Client: The target is the Arabidopsis thaliana protein BPS1, chloroplastic: ASSISKLVPKEKSDILTVSWMKQAMESLCETHNGIKTLITDLELPVSDWEDKWVDVYLDISVKLLDLCNAFSSELTRLNQGHLLLQFALHNLEANSPQNLSKAQSSLDSWKQHIVSKNPRIENCRAILSSLVQTLNLPKVKNSAKGKVLMRALYGVKVKTLYISGVFAAAFSGSSQNLMYLTVSNELPWAQSFMEVQNTMNAEIKNIFLSDGLTVLKELEAVASGVKKLYPAIQQGSIDPISLQPLKDSVTELSNGIDLVSKEVDCFFKILLSGRDTLLENLRSMGASTLQATSPKKAAGKNYRGF

The starting nanobody is: EVQLVESGGGLVQPGGSLRLSCAASGFTFSSYWMSWVRQAPGKGLEWVATIKQDGSEKDYVDSVKGRFTISRDNAKKSLYLQMNSLRAEDTAVYYCARLPDWSAWFDYRGQGTLVTVSS

The predicted pose of the binder on its target:
């Protein structure tokens, strides 16, 4: 409950910034580590487990790993676009007519690149919809430990769905991925979550109404800087002092992409470790082996292995 | 299928030299601009150098200019990076990248070769 409140930034203009996205992903990492620890600490005997709660956890975790893969794919795509910005800045500093022509071409390619659709981000809506369709707080009988786990999993799922929906909306540039979750009133954190969701969604919708190329603040800052430089590029002369704001925004974007990528990778590892911990606990308790998912393995020439 | 295989990385002391190679197959090598890009630990990709299809144009990021030389041998379908006067900040995984045009945007890259510059 208190970790949900921390998602609301001090300044409303800080929503959909690198700092917020990093904090949100850190919060997810903390929350999911808590579930991993809870599963280990409960040491549930197989006879105490409710029908299908293991299956519920495994299904949720697979879908969350798929979301992490989609987010990492988009961050990688944005990182590739950063190469075009680096090349453009190199040529803008050289400031000859040939160099300015090269810079303009790279900046044009960058603009086309950042508005391209990422099919993996487009698929996030289906994954999120599937998770929403199974969002419920089932009644648990015959196990106090099972009840604790199911209530914790429900809260984790709600928080994760909301944050993932915000990330998907930000990366896709579409408010269609933004979540409007209804949660069980019997939980003490339910009203607090609804207030956070309403506050955040109102501000995010305002950002989508703006007239920018993208909704990510650091990316839009670069786009705006590029737009301001086009007249000078076309006139054939760039004042070196006028480049500094664009250079600063490109650096800020690059650092931001690195930080968010690191947190998404951390989240992926936590989800995978939690899944492994559950499977180990089942084997040590003599339970039937759950062979729900084989790890995916990258081919030798793939650039992001899992 | 397009394949790019880098080699020549390793551990070297500051001030030392290395020559990286990239063997290309599965496409018409001489029709493409080629590039070296690198990735330091925990950082994003950084453009290093680019070379035109026929080798007549070369360009470098300022931090390596005068120290690194990109070259290609179209008959051997190979790309090279001669790295001299290496510094600790050159430590990275170096990738050979195929470019559809002279921009730093690549459509394929290899698995990379690790260069570590340390005492």
């Amino acid at each position: 409950a208190s970790s949900i409140s921390k998602l609301v930034p001090k300044e409303k203009s800080d929503i959909l910034t690198v700092s917020w996205m990093k904090q949100a992903m850190e919060s997810l990492c903390e929350t999911h580590n808590g579930i991993k620890t809870l599963i280990t600490d409960l040491e549930l005997p197989v006879s105490d487990w409710e029908d299908k709660w293991v299956d519920v956890y495994l299904d949720i975790s697979v879908k969350l790993l798929d979301l992490c893969n989609a987010f990492s794919s988009e961050l990688t795509r944005l990182n590739q676009g950063h190469l075009l910005l680096q090349f453009a800045l190199h040529n803008l500093e050289a400031n000859s007519p040939q160099n300015l022509s090269k810079a303009q071409s790279s900046l044009d390619s960058w603009k086309q690149h950042i508005v391209s659709k990422n099919p993996r981000i487009e698929n996030c809506r289906a994954i999120l919809s599937s998770l929403v369709q199974t969002l419920n707080l089932p009644k648990v009988k015959n196990s106090a430990k099972g009840k604790v786990l199911m209530r914790a999993l429900y809260g984790v799922k709600v928080k994760t769905l909301y944050i993932s929906g915000v990330f998907a909306a930000a990366f896709s540039g579409s408010s269609q991925n933004l979540m409007y979750l209804t949660v069980s009133n019997e939980l003490p954190w339910a009203q607090s979550f609804m207030e956070v969701q309403n506050t955040m969604n109102a501000e995010i919708k305002n950002i989508f109404l703006s007239d920018g190329l993208t909704v990510l603040k650091e990316l839009e800052a670069v786009a705006s800087g590029v737009k301001k430089l086009y007249p000078a590029i076309q006139q054939g002369s760039i004042d070196p002092i006028s480049l500094q704001p664009l250079k600063d925004s490109v650096t800020e974007l690059s650092n931001g992409i690195d930080l968010v990528s690191k947190e998404v990778d951390c989240f992926f590892k936590i989800l995978l470790s939690g899944r492994d911990t559950l499977l180990e606990n089942l084997r040590s308790m003599g339970a039937s082996t759950l062979q729900a998912t084989s790890p995916k393995k990258a081919a030798g020439k793939n650039y992001r292995g899992f | 299928e397009v394949q790019l295989v880098e080699s020549g990385g390793g551990l070297v002391q500051p001030g030392g030299s290395l020559r990286l190679s990239c063997a290309a197959s599965g496409f018409t090598f001489s029709s493409y601009w080629m590039s070296w890009v690198r990735q330091a630990p925990g950082k994003g990709l950084e453009w290093v150098a680019t070379i035109k299809q026929d080798g007549s144009e070369k360009d470098y990021v300022d931090s390596v200019k005068g120290r690194f030389t990109i070259s290609r041998d179209n008959a051997k379908k190979s790309l090279y990076l001669q790295m001299n006067s290496l510094r600790a900040e050159d430590t990275a995984v170096y990738y050979c990248a195929r470019l559809p045009d002279w921009s730093a945007w690549f459509d394929y890259r290899g698995q990379g070769t690790l260069v570590t510059v340390s005492s």

Consultant: All the structures and outcomes here are computed predictions, untested by experiment.

Client: Numbering each chain sequentially, the first round changes binder Leu99 to Ala and Ala104 to Gly, both in CDR3. Leu99 has no stable target contact, while Ala104 rests against target Phe87. Is the binder predicted to attach better?

Consultant: Yes, far better, so this becomes the current lead. Ala99 makes no steady contact, Gly104 only grazes target Leu83 and Phe87, and binder Phe106 gains a backbone hydrogen bond to target Gln80. Glycine may let the loop settle against the helix, though either substitution could be responsible.

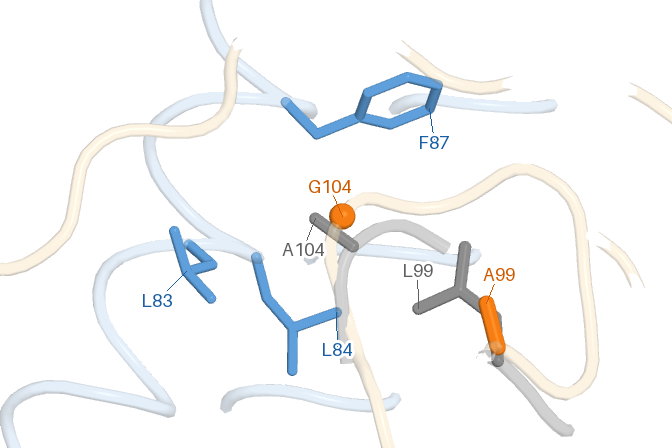
Binder Ala104 to Gly and Leu99 to Ala, with old side chains gray, new ones orange, and target Leu83, Leu84 and Phe87 blue. Throughout, dashed lines are the polar contacts of just the one model drawn; the description keeps to bonds found in a majority of the models.

Client: Next come Trp102 to Gln, Gly104 to Ala, Asp107 to Trp and Tyr108 to Met in CDR3. Binder Trp102 lies against target Phe87, Lys102 and Ser105, Gly104 has only its glancing contacts, and the other two have no steady ones. Does this outperform the current lead?

Consultant: No, it is predicted to underperform by a wide margin. The pose shifts, with binder Gln102 hydrogen bonding to target Ser101 and Ser105, and binder Ala104 to target Ser109. Binder Trp105 leaves target Gln80 and His113, and binder Phe106 loses its backbone bond. The new polar contacts probably cannot replace the aromatic packing.

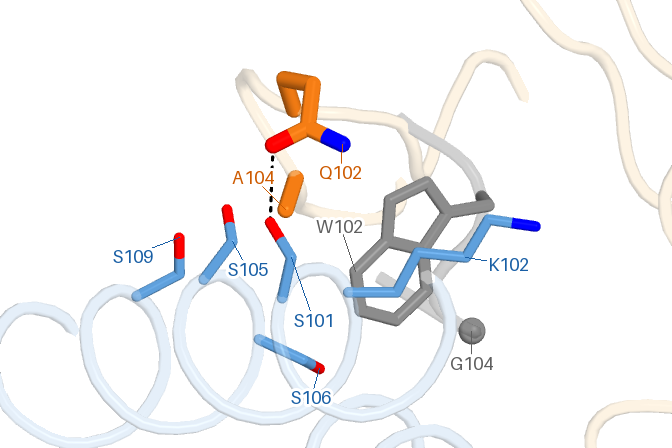
Binder Trp102 to Gln and Gly104 to Ala near target Ser101, Ser105 and Ser109, with the old binder overlaid on the new pose.

Client: Now take Asp59 to Gln in CDR2, with Trp102 to Met, Gly104 to Tyr and Trp105 to Val. Asp59 hydrogen bonds to target His90, Trp105 covers target Gln80, Leu84 and His113, and the other two sit by target Phe87. Where does this variant stand?

Consultant: Far behind the current lead in predicted binding. No reliable pose emerges, so there are no new contacts to interpret. Removing both tryptophans while crowding position 104 is a plausible cause.

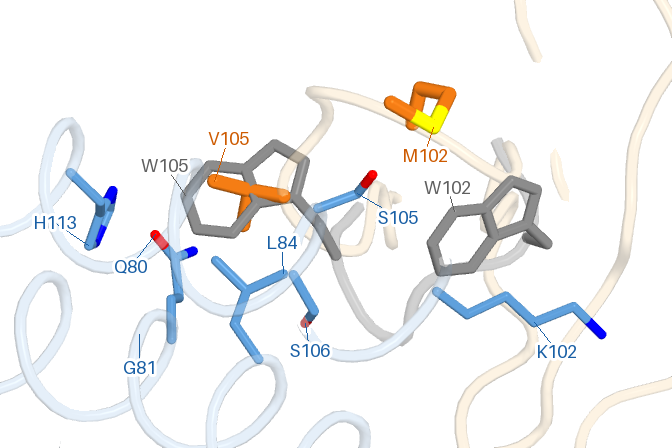
Binder Trp105 to Val and Trp102 to Met, with target residues including Gln80, Leu84, Lys102 and His113.

Client: This round combines Ser35 to His in CDR1, Lys52 to Asn in CDR2, Asp62 to Ala in the framework and Ala99 to Gly in CDR3. Asp62 sits near target Glu93, and the rest lack steady contacts. Any binding benefit?

Consultant: Yes, a predicted benefit, and all four enter the current lead. Ala62 brushes target His90, while the others still make no lasting contact. Removing a negative charge near Glu93 may relieve repulsion, but that effect is not isolated.

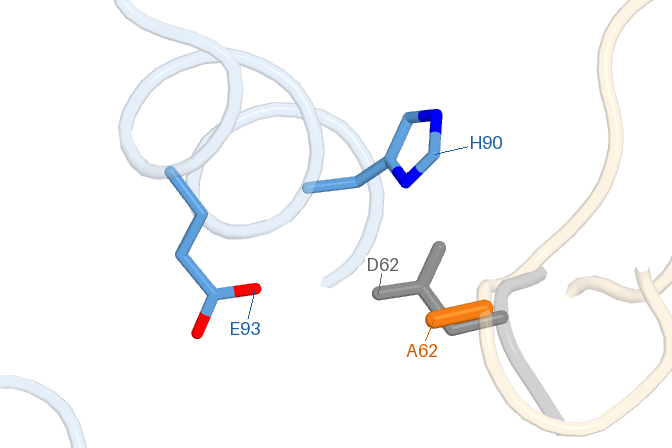
Binder Asp62 to Ala beside target His90 and Glu93.

Client: Suppose two of those are reversed, Asn52 to Lys and Gly99 to Ala, where neither residue engages the target. Does the binder attach better?

Consultant: No, it is expected to attach less well. Neither restored residue makes a steady contact, and binder Ser103 gains a backbone hydrogen bond to target Ser106, so the contacts do not explain the decline.

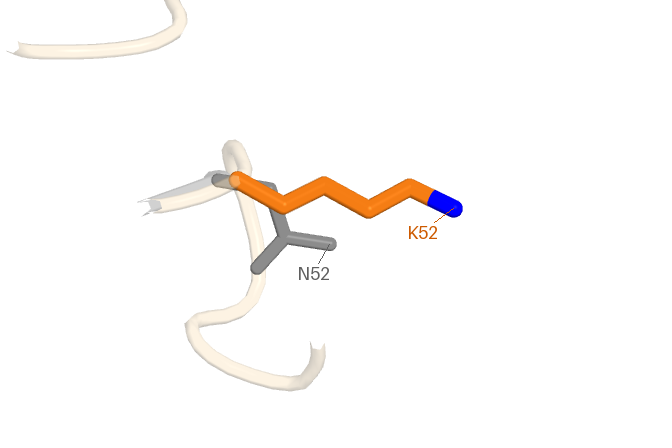
Binder Asn52 to Lys, with no target residue close enough to draw.

Client: What about Tyr108 to Leu alone? This CDR3 tyrosine has no regular target partner. Does the variant outperform the current lead?

Consultant: No, they are predicted to perform alike, so Tyr108 stays. Leucine finds no partner either. Neighboring Arg109 gains packing and a hydrogen bond to the backbone of target Phe306, apparently to little effect.

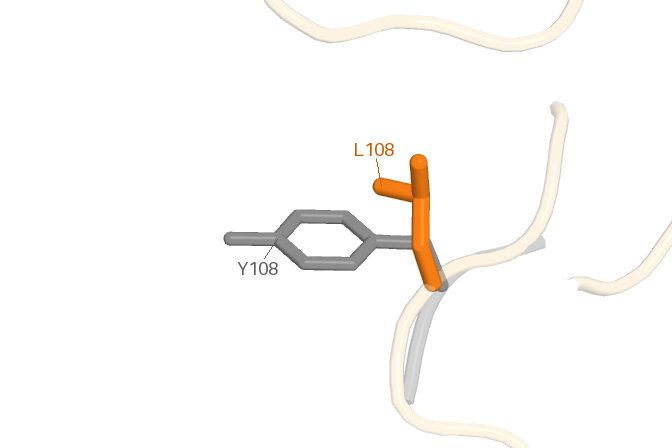
Binder Tyr108 to Leu, with no target residue in drawing range.

Client: Next are Ser103 to Met and Phe106 to Tyr in CDR3. Ser103 skims target Leu83, Leu84, Phe87 and Ser106. Phe106 presses on target Gln80 and Leu83, besides its backbone bond. Where does this variant stand?

Consultant: Level with the current lead in modelled binding, and neither is kept. Met103 fits against target Leu84, Ser105 and Ser106. Tyr106 retains the packing but loses the bond to Gln80, and binder Leu45 loses its backbone bond to target Asn79. Gains and losses may cancel.

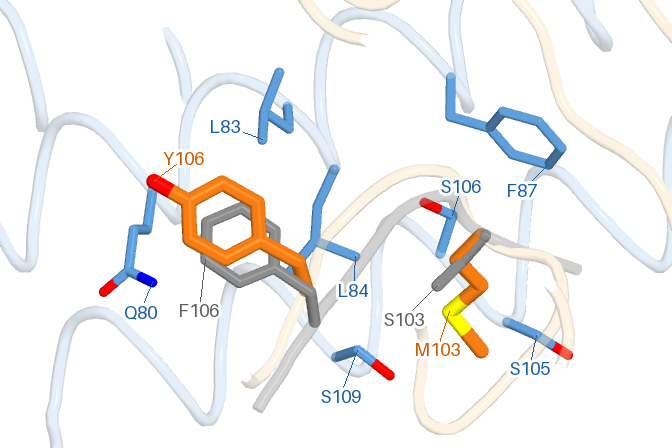
Binder Ser103 to Met and Phe106 to Tyr, with target residues including Gln80, Leu83, Leu84 and Ser106.

Client: Binder Gly99 has no steady target contact. Any binding benefit from Gly99 to Ala by itself?

Consultant: None, it is a predicted liability, so glycine stays. Ala99 makes no steady contact either, although binder Gln39 and Arg109 now meet target Phe306. The contacts leave the loss unexplained, but the loop may need glycine's flexibility or small size here.

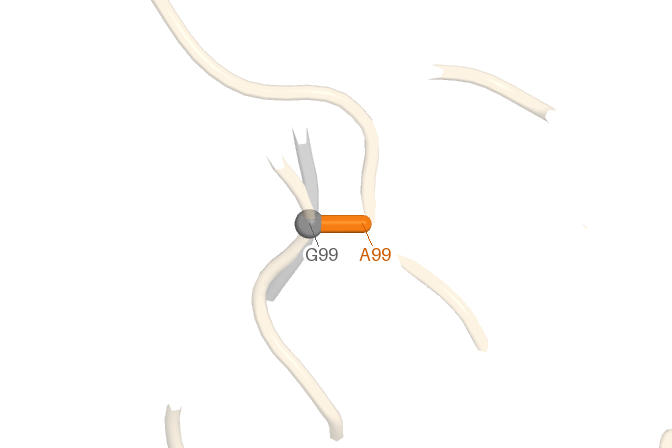
Binder Gly99 to Ala, with no target residue near enough to show.

Client: Then come Trp33 to Tyr in CDR1 and Lys58 to Thr in CDR2. Neither old residue consistently touches the target. Does the binder attach better?

Consultant: Yes, slightly better in the prediction, and both join the current lead. Neither new residue engages the target, and binder Trp105 loses its packing against target His113, so the contacts offer no reason for the small gain.

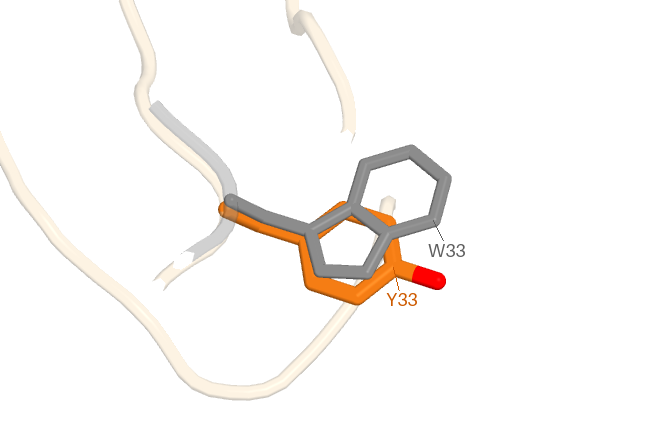
Binder Trp33 to Tyr, with no target residue close enough to appear.

Client: Consider Asn52 to Lys with Thr58 to Lys, at two CDR2 positions without stable contacts. Does that outperform the current lead?

Consultant: No, their computed binding is alike, and the current lead stands. Neither lysine finds a target partner. Since Lys52 is tolerated here, its earlier setback alongside Ala99 probably comes mainly from the alanine.

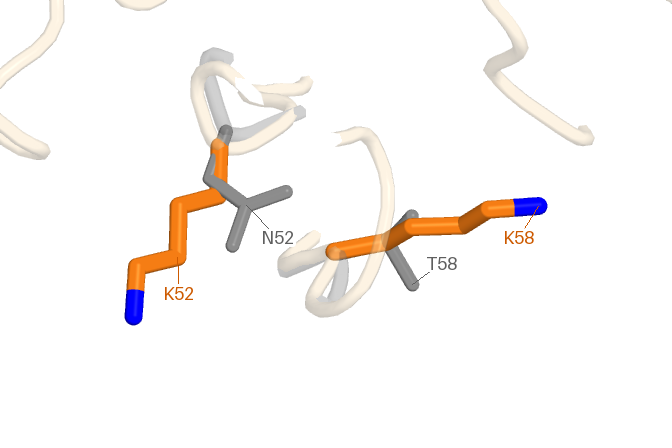
Binder Asn52 to Lys and Thr58 to Lys, with no target residue in drawing range.

Client: Now CDR3 takes Trp102 to Asp and Trp105 to Ile. Trp102 leans on target Phe87 and Lys102, and Trp105 on target Gln80 and Leu84. Where does this variant stand?

Consultant: Far behind the current lead, by prediction. Binder Asp102 forms a salt bridge with target Lys102 but gives up Phe87, and Ile105 merely grazes target Leu84 and Ser109. Binder Phe106 also loses its hold on target Gln80. One charge pair seems a poor replacement for two broad rings, though the blame cannot be divided between the substitutions.

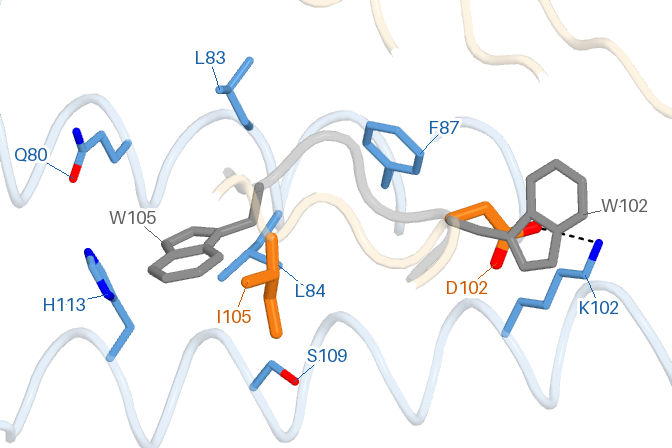
Binder Trp102 to Asp and Trp105 to Ile, with target residues including Gln80, Leu84, Phe87 and Lys102.

Client: Any binding benefit from pairing Thr58 to Lys with Tyr108 to Leu? Neither binder residue has a steady contact beforehand.

Consultant: No predicted benefit and no harm, so neither is adopted. Both positions still lack partners, which may explain their tolerance. Elsewhere, contacts reshuffle: for example, binder Tyr60 gains a backbone bond to target His90, while binder Ser103 loses its packing against target Phe87.

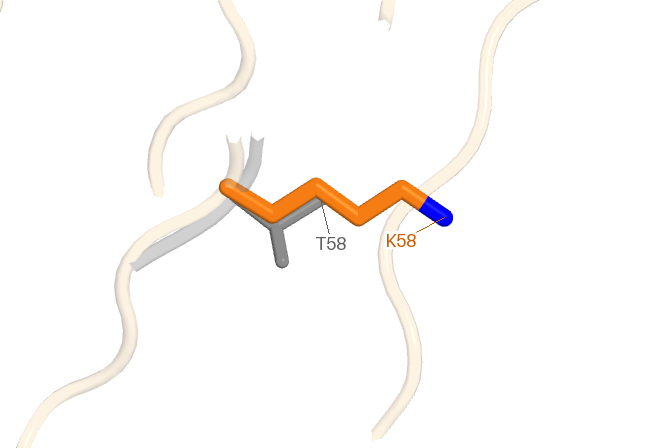
Binder Thr58 to Lys, with no target residue near enough to show.

Client: In the current lead, CDR3 Gly104 just brushes target Leu83. After Gly104 to Ile, does the binder attach better?

Consultant: No, it is predicted to attach far less well. Ile104 does pack against target Leu83, Leu84 and Phe87, but binder Ser103 loses target Phe87, binder Trp105 loses target Gln80, and binder Leu45 loses its backbone bond to target Asn79. A hydrophobic side chain matches this patch chemically, yet its branched bulk probably displaces its neighbors.

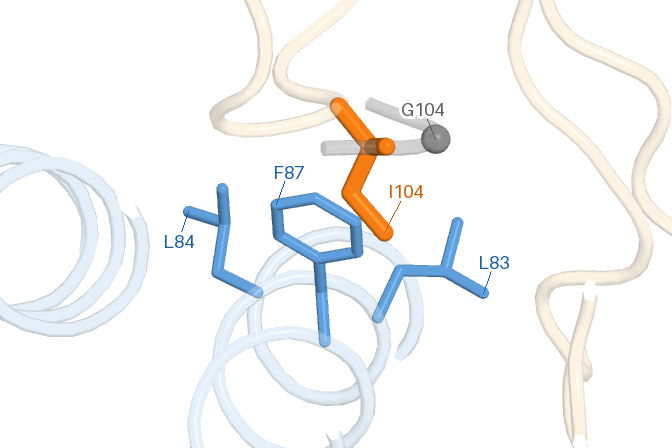
Binder Gly104 to Ile beside target Leu83, Leu84 and Phe87.

Client: Take Tyr33 to Phe with Thr58 to Lys, again at binder positions without steady contacts. Does this outperform the current lead?

Consultant: No, it underperforms in predicted binding. Neither new residue engages the target, and contact shifts elsewhere give no clear explanation. Lys58 appears in two neutral variants, so suspicion falls on losing the tyrosine hydroxyl, which might help organize the binder's loops.

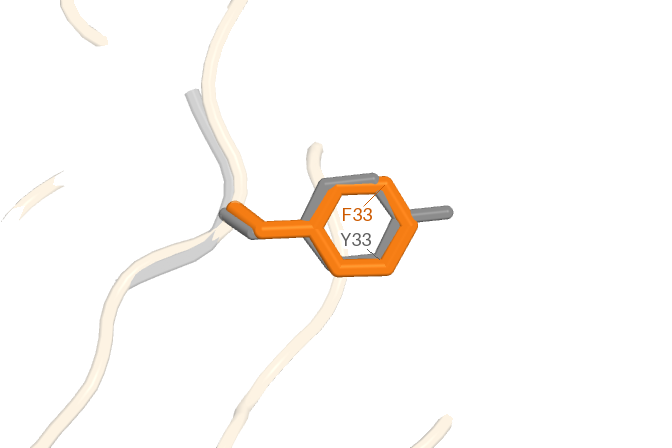
Binder Tyr33 to Phe, with no target residue close enough to draw.

Client: Which design is best overall?

Consultant: The current lead from round nine, predicted to bind far better than the start, with a confidently modelled interface. It carries Trp33 to Tyr, Ser35 to His, Lys52 to Asn, Lys58 to Thr, Asp62 to Ala, Leu99 to Gly and Ala104 to Gly.

Its sequence is: EVQLVESGGGLVQPGGSLRLSCAASGFTFSSYYMHWVRQAPGKGLEWVATINQDGSETDYVASVKGRFTISRDNAKKSLYLQMNSLRAEDTAVYYCARGPDWSGWFDYRGQGTLVTVSS

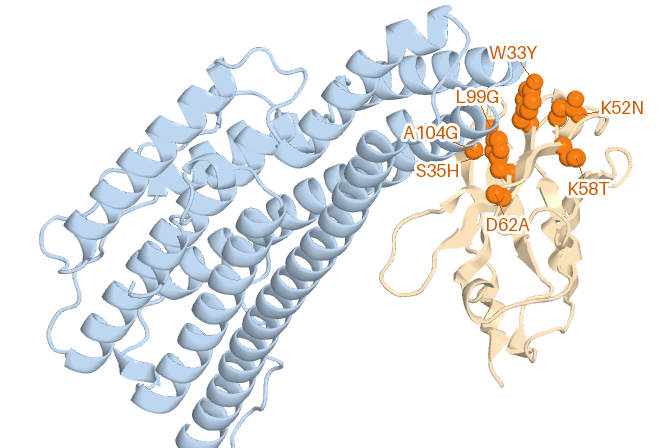
The whole final complex, with the target pale blue, the binder pale orange and side chains that differ from the start as orange spheres.

Client: What does this target want from a binder?

Consultant: The predictions favor hydrophobic cover for the helical surface around target Leu83, Leu84 and Phe87, edged with hydrogen bonds. In the binder's framework, Val37 and Leu45 cover target Leu83, and Trp47 covers target Phe87 and His90. Binder Gly44, Leu45 and Trp47 together supply backbone bonds to target Asp258, Asn79 and Gln86, while CDR2 Asp59 bonds to target His90.

In CDR3, they favor large aromatics: Trp102 against target Phe87 and Lys102, Trp105 against target Gln80 and Leu84, and Phe106 against target Gln80 and Leu83. Binder Ser103 adds contact with target Phe87. Glycine is preferred at binder positions 99 and 104 and, more tentatively, tyrosine at 33 and an uncharged residue at 62. Binder positions 52, 58 and 108 appear tolerant.

The predictions argue against bulk at binder position 104 and against trading away the CDR3 tryptophans, even when the replacements bring extra packing, hydrogen bonds or a salt bridge.